Engineer: The target is a regulatory helix-turn-helix LysR family protein from Bacillales: MELRHLKTFRTVAKRGGFTRAGEELGYAQSTITSHIHALEEELGSPLFDRLGKRTVLTEAGQRLLPYAEEMDRLSREAAETVVTEETPSGPLRIGAPESLLVYRLPTILYEYR

The starting antibody Fv, numbered sequentially along each chain, is: VH: EVQLVESGGGLIQPGGSLRLSCAASGLTISFHDISWVRQAPGKGLEWVSVIGVLGRIHYADSVKGRFTISRDNSKNTLYLQMNSLRAEDTAVYYCARMSFPNPSWGQGTLVTVSS VL: DIQMTQSPSSLSASVGDRVTITCQASQDIESYLNWYQQKPGKAPKLLIYDASNLQTGVPSRFSGSGSGTDFTFTISSLQPEDIATYYCQQDYSAPYTFGQGTRLEIK

In silico complex, binder last:
């Protein structure tokens, strides 16, 4: 499960459509669709349904949304911590923000239960 | 139908303790961020506390160290333990799922802190 | 803590008027700003989330705009049932503070 796919999911849910989410995130609609399909494949359930022209959350989508919101909050907190502290050595500084998000975020989520 | 029903309010002296309950039906409290929000008579809304889906807890500064939020998933009930109560804690206390897409609020329970 | 300052604190307007309420955050909150309506004796009701998104079932005369620190809530044509107190609230960072409220009355 990737954080960027969850961000796409949140944005589609809140904007009520794939096109509006693409506009906000700066992604082509095909990228939005790919992110949502990847999540749905991984979770084994559709997250959105069609109701006429509207895109609405399924029951599974409604259950996922609070988790996606909490992971977004933690991601922001983690990024703020890295930005406000000096990072030693050049090689570590080049990779540190992504390495922190890739390796540390699951640990932070677990500890903040 | 989703319902959140607060109880446990009443009259208490300053320095006393009180525990509020929020019984939920039609939703599972562990699947949602559930908050306490209070409103002193004739005053505005004040956010008090939240427990999130990952169990993370936050408090307003005015209650930190005195109030404890918790939940009992087997009873589908949220609690607010209020210790060292002060006159300024006098308010109607609401239990709420505040978030899009399906916000839900209880009717509120009155806590009066008075000598 | 992020302080939310609403303006005005009270407002009188006629049916059909355009009503505008502003909310200012003490720091950048991006678009993490909600608007609530509260009628006397009732729990608050969410109208607008993420600054500009209309909650399901809310009439289209209600709208919100803004980002960063300055936010605006608008009723395009005031109706008698819109008598209430209106609150902004940020959910960018805990504690998730409310504004002081704007009491709206009909002339």
């Amino acid at each position: 499960m990737e954080l960027r796919h969850l961000k796409t999911f949140r944005t589609v849910a809140k904007r009520g459509g794939f096109t509006r989410a693409g506009e906000e995130l700066g992604y082509a609609q095909s990228t939005i669709t790919s992110h949502i399909h990847a999540l749905e494949e991984e979770l084994g359930s559709p997250l959105f349904d069609r109701l006429g022209k509207r895109t609405v959350l399924t029951e599974a989508g409604q259950r996922l949304l609070p988790y996606a919101e909490e992971m977004d909050r933690l991601s922001r907190e983690a990024a703020e911590t890295v930005v406000t502290e000096e990072t030693p050595s050049g090689p570590l500084r080049i990779g540190a923000p992504e390495s922190l998000l890739v390796y540390r975020l699951p640990t932070i989520l677990y500890e903040y239960r | 139908e989703v319902q959140l029903v607060e109880s446990g309010g009443g009259l208490i002296q300053p320095g006393g303790s009180l525990r509020l309950s929020c019984a939920a039906s039609g939703l599972t409290i562990s699947f949602h961020d559930i908050s306490w929000v209070r409103q002193a008579p004739g005053k505005g809304l004040e956010w008090v506390s939240v427990i999130g889906v990952l169990g993370r807890i936050h408090y307003a500064d005015s209650v930190k160290g005195r109030f404890t939020i918790s939940r009992d998933n087997s009873k589908n009930t949220l609690y607010l333990q209020m210790n060292s109560l002060r006159a300024e804690d006098t308010a109607v206390y609401y239990c709420a799922r505040m978030s899009f897409p399906n916000p839900s609020w209880g009717q509120g329970t009155l806590v009066t802190v008075s000598s | 803590d992020i302080q939310m300052t609403q303006s005005p604190s009270s407002l009188s307007a006629s049916v059909g008027d355009r009503v505008t309420i502003t909310c200012q955050a003490s720091q950048d909150i991006e678009s993490y700003l909600n608007w609530y309506q509260q009628k006397p004796g009732k729990a608050p009701k969410l109208l607008i989330y993420d600054a500009s998104n209309l909650q399901t079932g809310v009439p289209s005369r209600f709208s919100g705009s803004g980002s960063g620190t300055d936010f605006t809530f608008t009723i395009s044509s005031l109706q008698p049932e819109d008598i209430a107190t209106y609150y902004c609230q940020q959910d960018y960072s805990a504690p998730y503070t409310f504004g002081q409220g704007t009491r709206l009355e009909i002339k």

Analyst: Every structure and binding outcome here is a prediction, with no experimental measurement behind it.

Engineer: Does VH L54R leave binding unchanged?

Analyst: No, predicted binding drops sharply. The leucine, in CDR-H2, rests against target Y67 and E70. The mutant has no reliable pose, so I can't say what arginine touches. Its long, charged side chain may fit poorly here, even with a glutamate nearby. The starting design remains the parent.

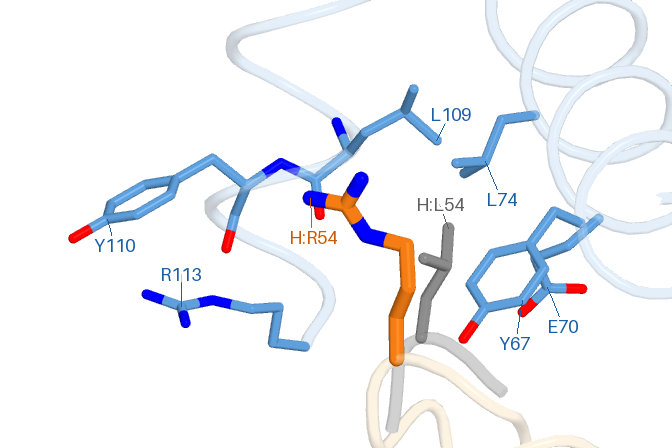
VH L54R laid onto the parent's pose near target Y67, E70 and L74, with the old side chain gray, the new one orange and target residues blue. Throughout, dashed lines are the polar contacts of just the one model drawn; the description keeps to bonds found in a majority of the models.

Engineer: Suppose I say VH P101L binds better than the parent. Do you agree?

Analyst: I agree, it is predicted to bind better, and it becomes the parent. The CDR-H3 proline lies against target L57 and L65. Leucine keeps both and also reaches target Q62, although VH N102 loses its hydrogen bond to that glutamine. The extra packing seems to outweigh the loss.

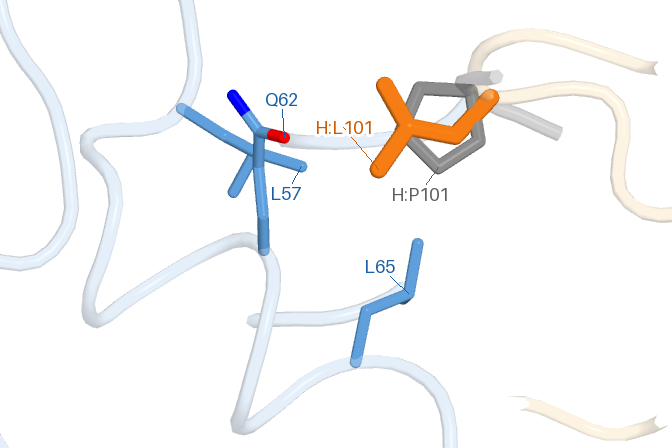
VH P101L with target L57, Q62 and L65.

Engineer: Is binding enhanced by VH V53R?

Analyst: No, it is predicted to be greatly diminished, so valine stays. This CDR-H2 residue sits against the rings of target P66 and Y67. With arginine there is no dependable pose to interpret, but a compact, nonpolar side chain plausibly suits that surface better than a long, charged one.

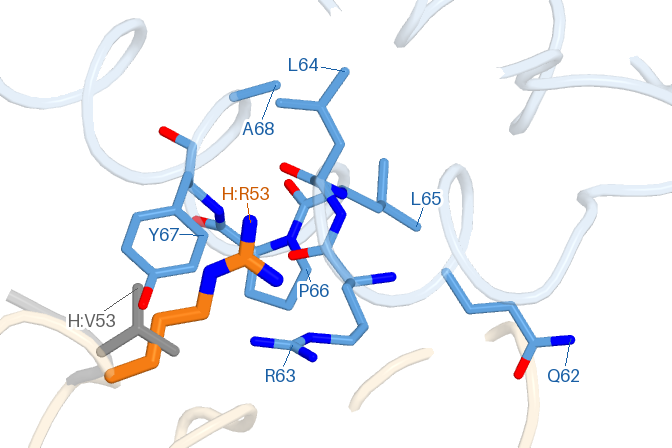
VH V53R laid onto the parent's pose, with target residues Q62 through A68.

Engineer: Rank VH F100V against the parent. Which binds more strongly?

Analyst: The parent, by a wide predicted margin. The CDR-H3 phenylalanine spans target A13, K14 and L65, whereas valine reaches only K14. The pose shifts, and VH L101 trades target L57 and Q62 for A13. VL D50 gains a salt bridge to target K14, but that doesn't rescue the mutant. I infer that the large ring helps seat the whole loop.

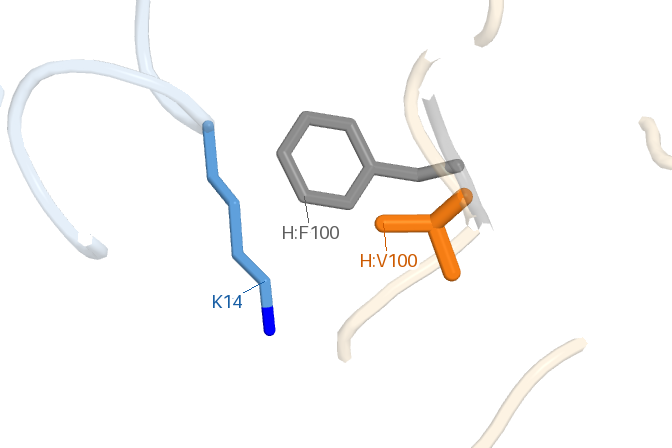
VH F100V beside target K14, with the parent laid onto the new pose.

Engineer: Would you call VL Y32I a stronger or weaker binder?

Analyst: Neither, it is computed to be comparable, and the parent stands. The CDR-L1 tyrosine hydrogen-bonds to target D72 and R76 and leans on R76, while isoleucine only grazes that arginine. Meanwhile VL D50 escapes the like charge of target E24 and gains packing and a salt bridge with target K14, which may offset the lost bonds.

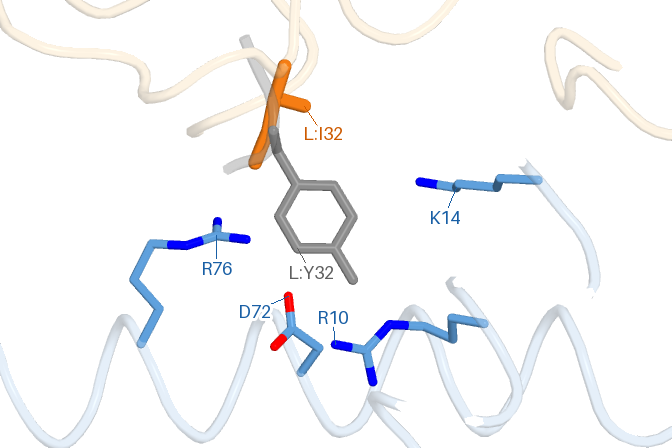
VL Y32I with target R10, K14, D72 and R76.

Engineer: Would binding suffer with VH H32F?

Analyst: No, it is expected to hold steady. The CDR-H1 histidine hardly meets target P66, and phenylalanine settles against it more fully. That closer contact brings no clear benefit, so the swap isn't kept.

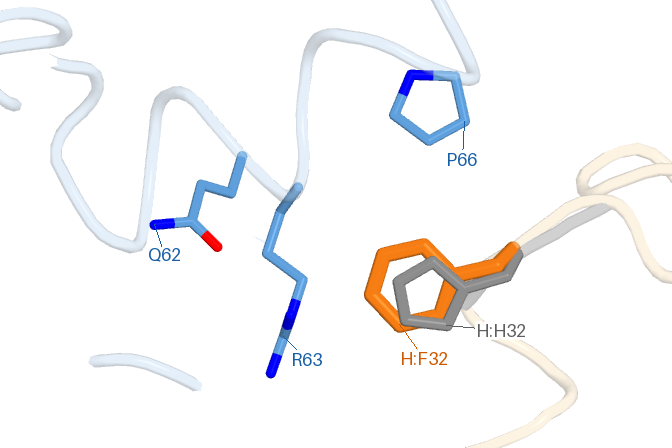
VH H32F near target Q62, R63 and P66, with the parent laid onto the new pose.

Engineer: Does VH F31L leave binding where it is?

Analyst: Yes, predicted binding is about the same, and phenylalanine stays. Its ring, in CDR-H1, lies against target R63. Leucine gives that up and only brushes target P66 and Y67. Elsewhere, VL D50 gains packing against target K14 and VL S52 a hydrogen bond to target R15, possibly compensating.

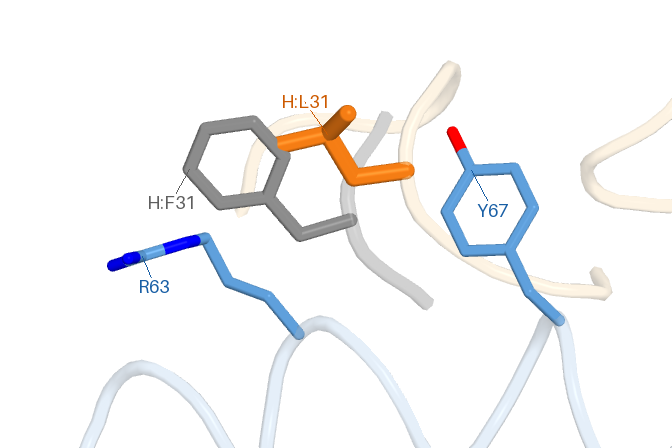
VH F31L with target R63 and Y67.

Engineer: Is it fair to call VH G52Y a better binder than the parent?

Analyst: Yes, modelled binding improves, and this mutant is the new parent. The CDR-H2 glycine has no lasting contact with the target. Tyrosine lays its ring against target E70 and R73, about a helical turn apart, and VH D33 is no longer close to the like charge of E70. Filling unused space probably helps, as may the reduced repulsion.

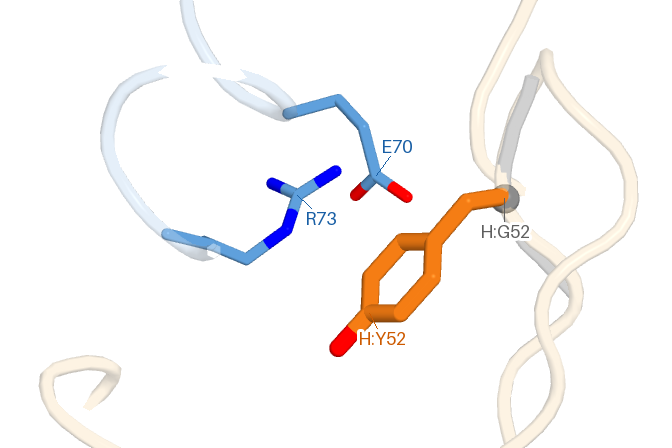
VH G52Y with target E70 and R73.

Engineer: Do VH D33H and VH L101I together enhance binding?

Analyst: No, predicted binding is far weaker, and neither is kept. The CDR-H1 aspartate forms a salt bridge with target R73, despite lying near target E69. Histidine instead contacts target P66 and hydrogen-bonds to its backbone. In CDR-H3, isoleucine retains target L57 but loses Q62 and L65. New hydrogen bonds elsewhere, to target E70, R73 and E77, don't make up the difference. The lost bridge, the lost packing or both could be responsible.

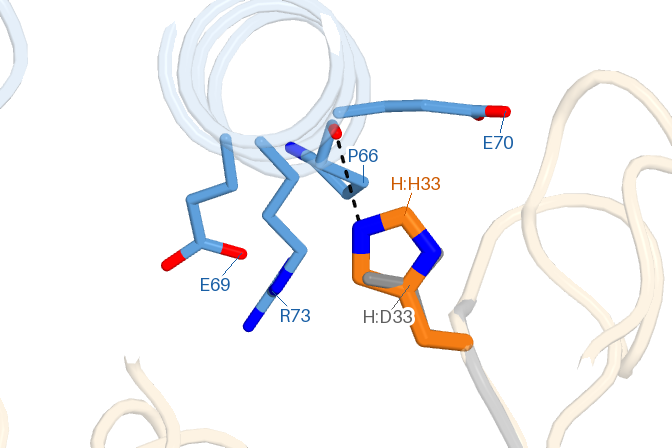
VH D33H near target P66, E69, E70 and R73, with the parent laid onto the new pose.

Engineer: Which ranks higher for binding, VH F31Y or the parent?

Analyst: Neither, they look equivalent in the predictions, so the parent stays. Both rings rest on target R63, and tyrosine's added hydroxyl finds no evident partner.

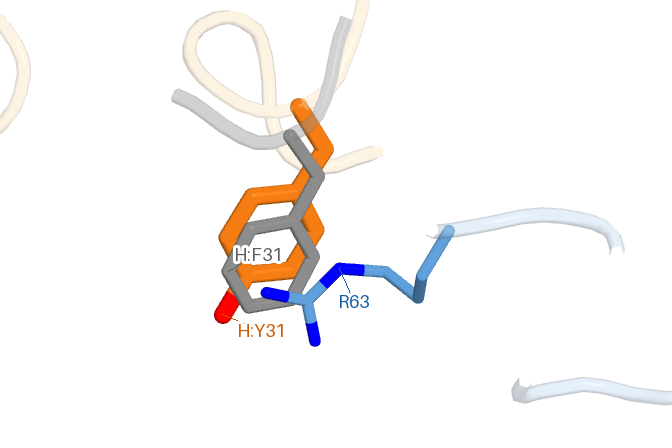
VH F31Y with target R63.

Engineer: With VH Y52I and VH L54M together, is the binder stronger or weaker?

Analyst: Its predicted strength is comparable to before, and the pair isn't adopted. Isoleucine keeps tyrosine's contact with target E70 but loses R73. Methionine keeps leucine's contact with target Y67 and adds E70. A loss and a gain within CDR-H2 may cancel, though neither swap is seen alone.

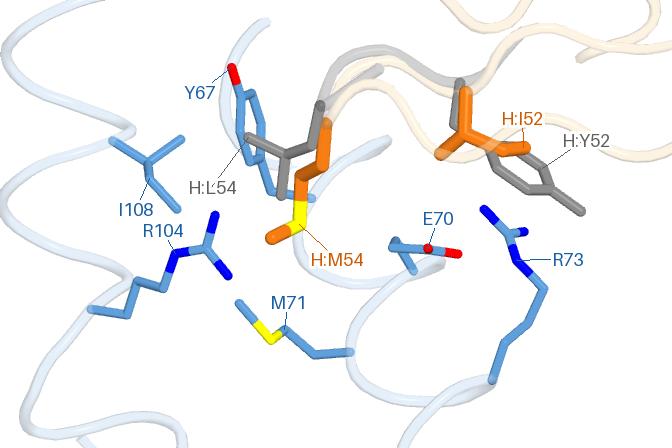
VH Y52I and L54M near target Y67, E70 and R73, with the parent laid onto the new pose.

Engineer: Would VL D91A hurt binding?

Analyst: No, computed binding holds level. Aspartate and alanine at this CDR-L3 position both merely skim target R76, so there is no salt bridge to lose. VL D50 also ends up clear of target E24, without evident benefit. The parent is unchanged.

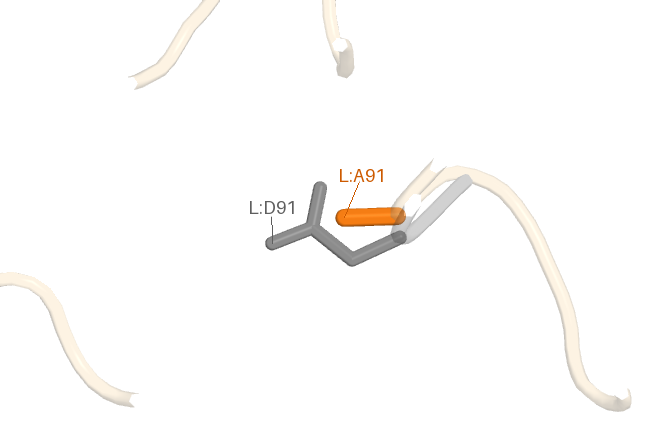
VL D91A, with no target residue near enough to be drawn.

Engineer: Is binding unchanged by VH L54F plus VL Y49V?

Analyst: No, it falls steeply in the prediction, and both are dropped. Phenylalanine extends leucine's contact with target Y67 to E70 and I108, but VH Y52 loses its hold on E70. VL Y49, a framework residue, lies against target K14 and hydrogen-bonds to its backbone, while valine makes no persistent contact. Losing that grip or crowding CDR-H2 could explain the fall, and this pair can't separate them.

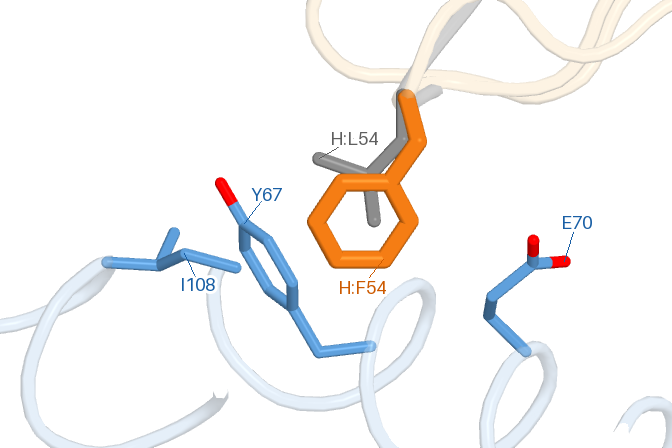
VH L54F near target Y67, E70 and I108, with the parent laid onto the new pose.

Engineer: VH L54T with VL Y32R beats the parent: agree or disagree?

Analyst: Agree, it is predicted to bind better, and both swaps carry forward. Where leucine meets only target Y67, threonine contacts Y67 and E70 and hydrogen-bonds to E70. Arginine replaces tyrosine's hydrogen bonds to target D72 and R76 with salt bridges to target E69 and D72, and VH D33 is no longer near E69. These gains apparently outweigh placing arginine near the positive target residues R10, K14 and R76, but neither swap can take the credit alone.

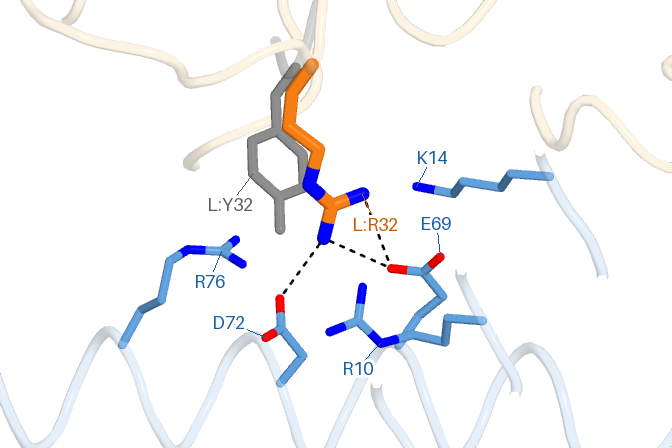
VL Y32R with target R10, K14, E69, D72 and R76.

Engineer: Is binding enhanced by VH Y52E with VL R32K?

Analyst: No, it is predicted to be diminished, so the parent stays. Glutamate gains a salt bridge to target R73, but gives up the ring's packing and puts a negative charge beside target E70. Lysine keeps the bridge to target D72 and loses the one to E69, while still sitting near target K14 and R76. Either trade could be costly, despite a new hydrogen bond from VL Y96 to target R73.

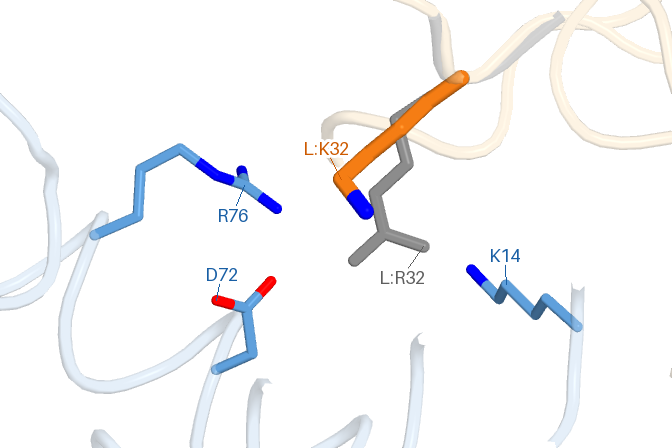
VL R32K near target K14, D72 and R76, with the parent laid onto the new pose.

Engineer: How does VH V53W rank against the parent?

Analyst: The parent is predicted to bind far more strongly. Tryptophan keeps valine's contacts with target P66 and Y67, adds Y112 and hydrogen-bonds to the P66 backbone. Its neighbors lose out, however: VH F31 leaves target R63, VH Y52 leaves target E70, and VH T54 leaves target Y67. The bulky ring seems to gain its contacts by displacing theirs.

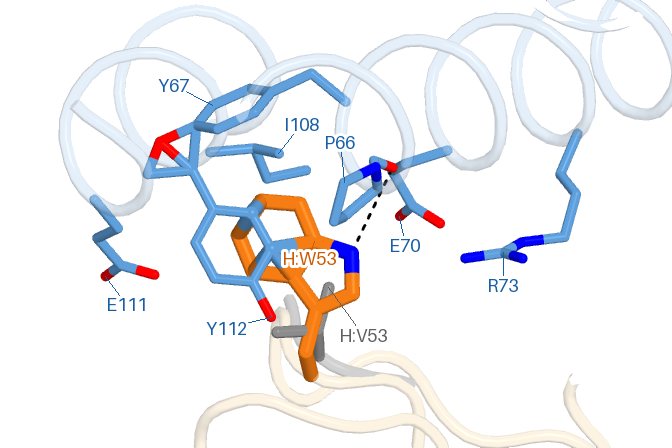
VH V53W near target P66, Y67, E70 and Y112, with the parent laid onto the new pose.

Engineer: Which design is best overall?

Analyst: The one carrying VH G52Y, L54T and P101L with VL Y32R. It is predicted to bind far better than the start, and its interface is modelled with confidence: VH: EVQLVESGGGLIQPGGSLRLSCAASGLTISFHDISWVRQAPGKGLEWVSVIYVTGRIHYADSVKGRFTISRDNSKNTLYLQMNSLRAEDTAVYYCARMSFLNPSWGQGTLVTVSS VL: DIQMTQSPSSLSASVGDRVTITCQASQDIESRLNWYQQKPGKAPKLLIYDASNLQTGVPSRFSGSGSGTDFTFTISSLQPEDIATYYCQQDYSAPYTFGQGTRLEIK

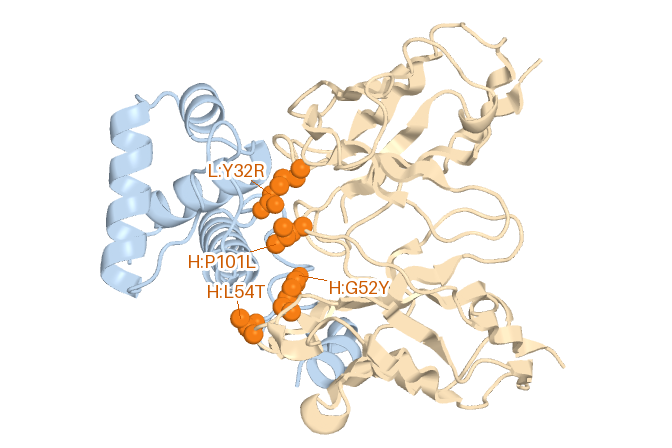
The final complex, with the target pale blue, the binder pale orange and side chains that differ from the start as orange spheres.

Engineer: What does this target want from a binder?

Analyst: The predictions favor substantial hydrophobic side chains in CDR-H3: an aromatic ring at VH 100 for target A13, K14 and L65, and leucine at VH 101 for target L57, Q62 and L65. In CDR-H2 they favor tyrosine at VH 52 against target E70 and R73, and a compact valine at VH 53 against target P66 and Y67.

As a pair, they favor a small hydrogen-bonding residue at VH 54 for target E70 and arginine at VL 32 bridging target E69 and D72. The best design also keeps salt bridges from VH D33 to target R73 and from VH R56 to target E70 and E77, plus VL Y49 on target K14, though their separate contributions are unknown.

VH 31, VH 32 and VL 91 tolerate the swaps tried, without gain. The predictions argue against arginine at VH 53 or 54, tryptophan at VH 53 and shrinking VH 100 to valine, and they warn against adding contacts at the expense of neighboring ones.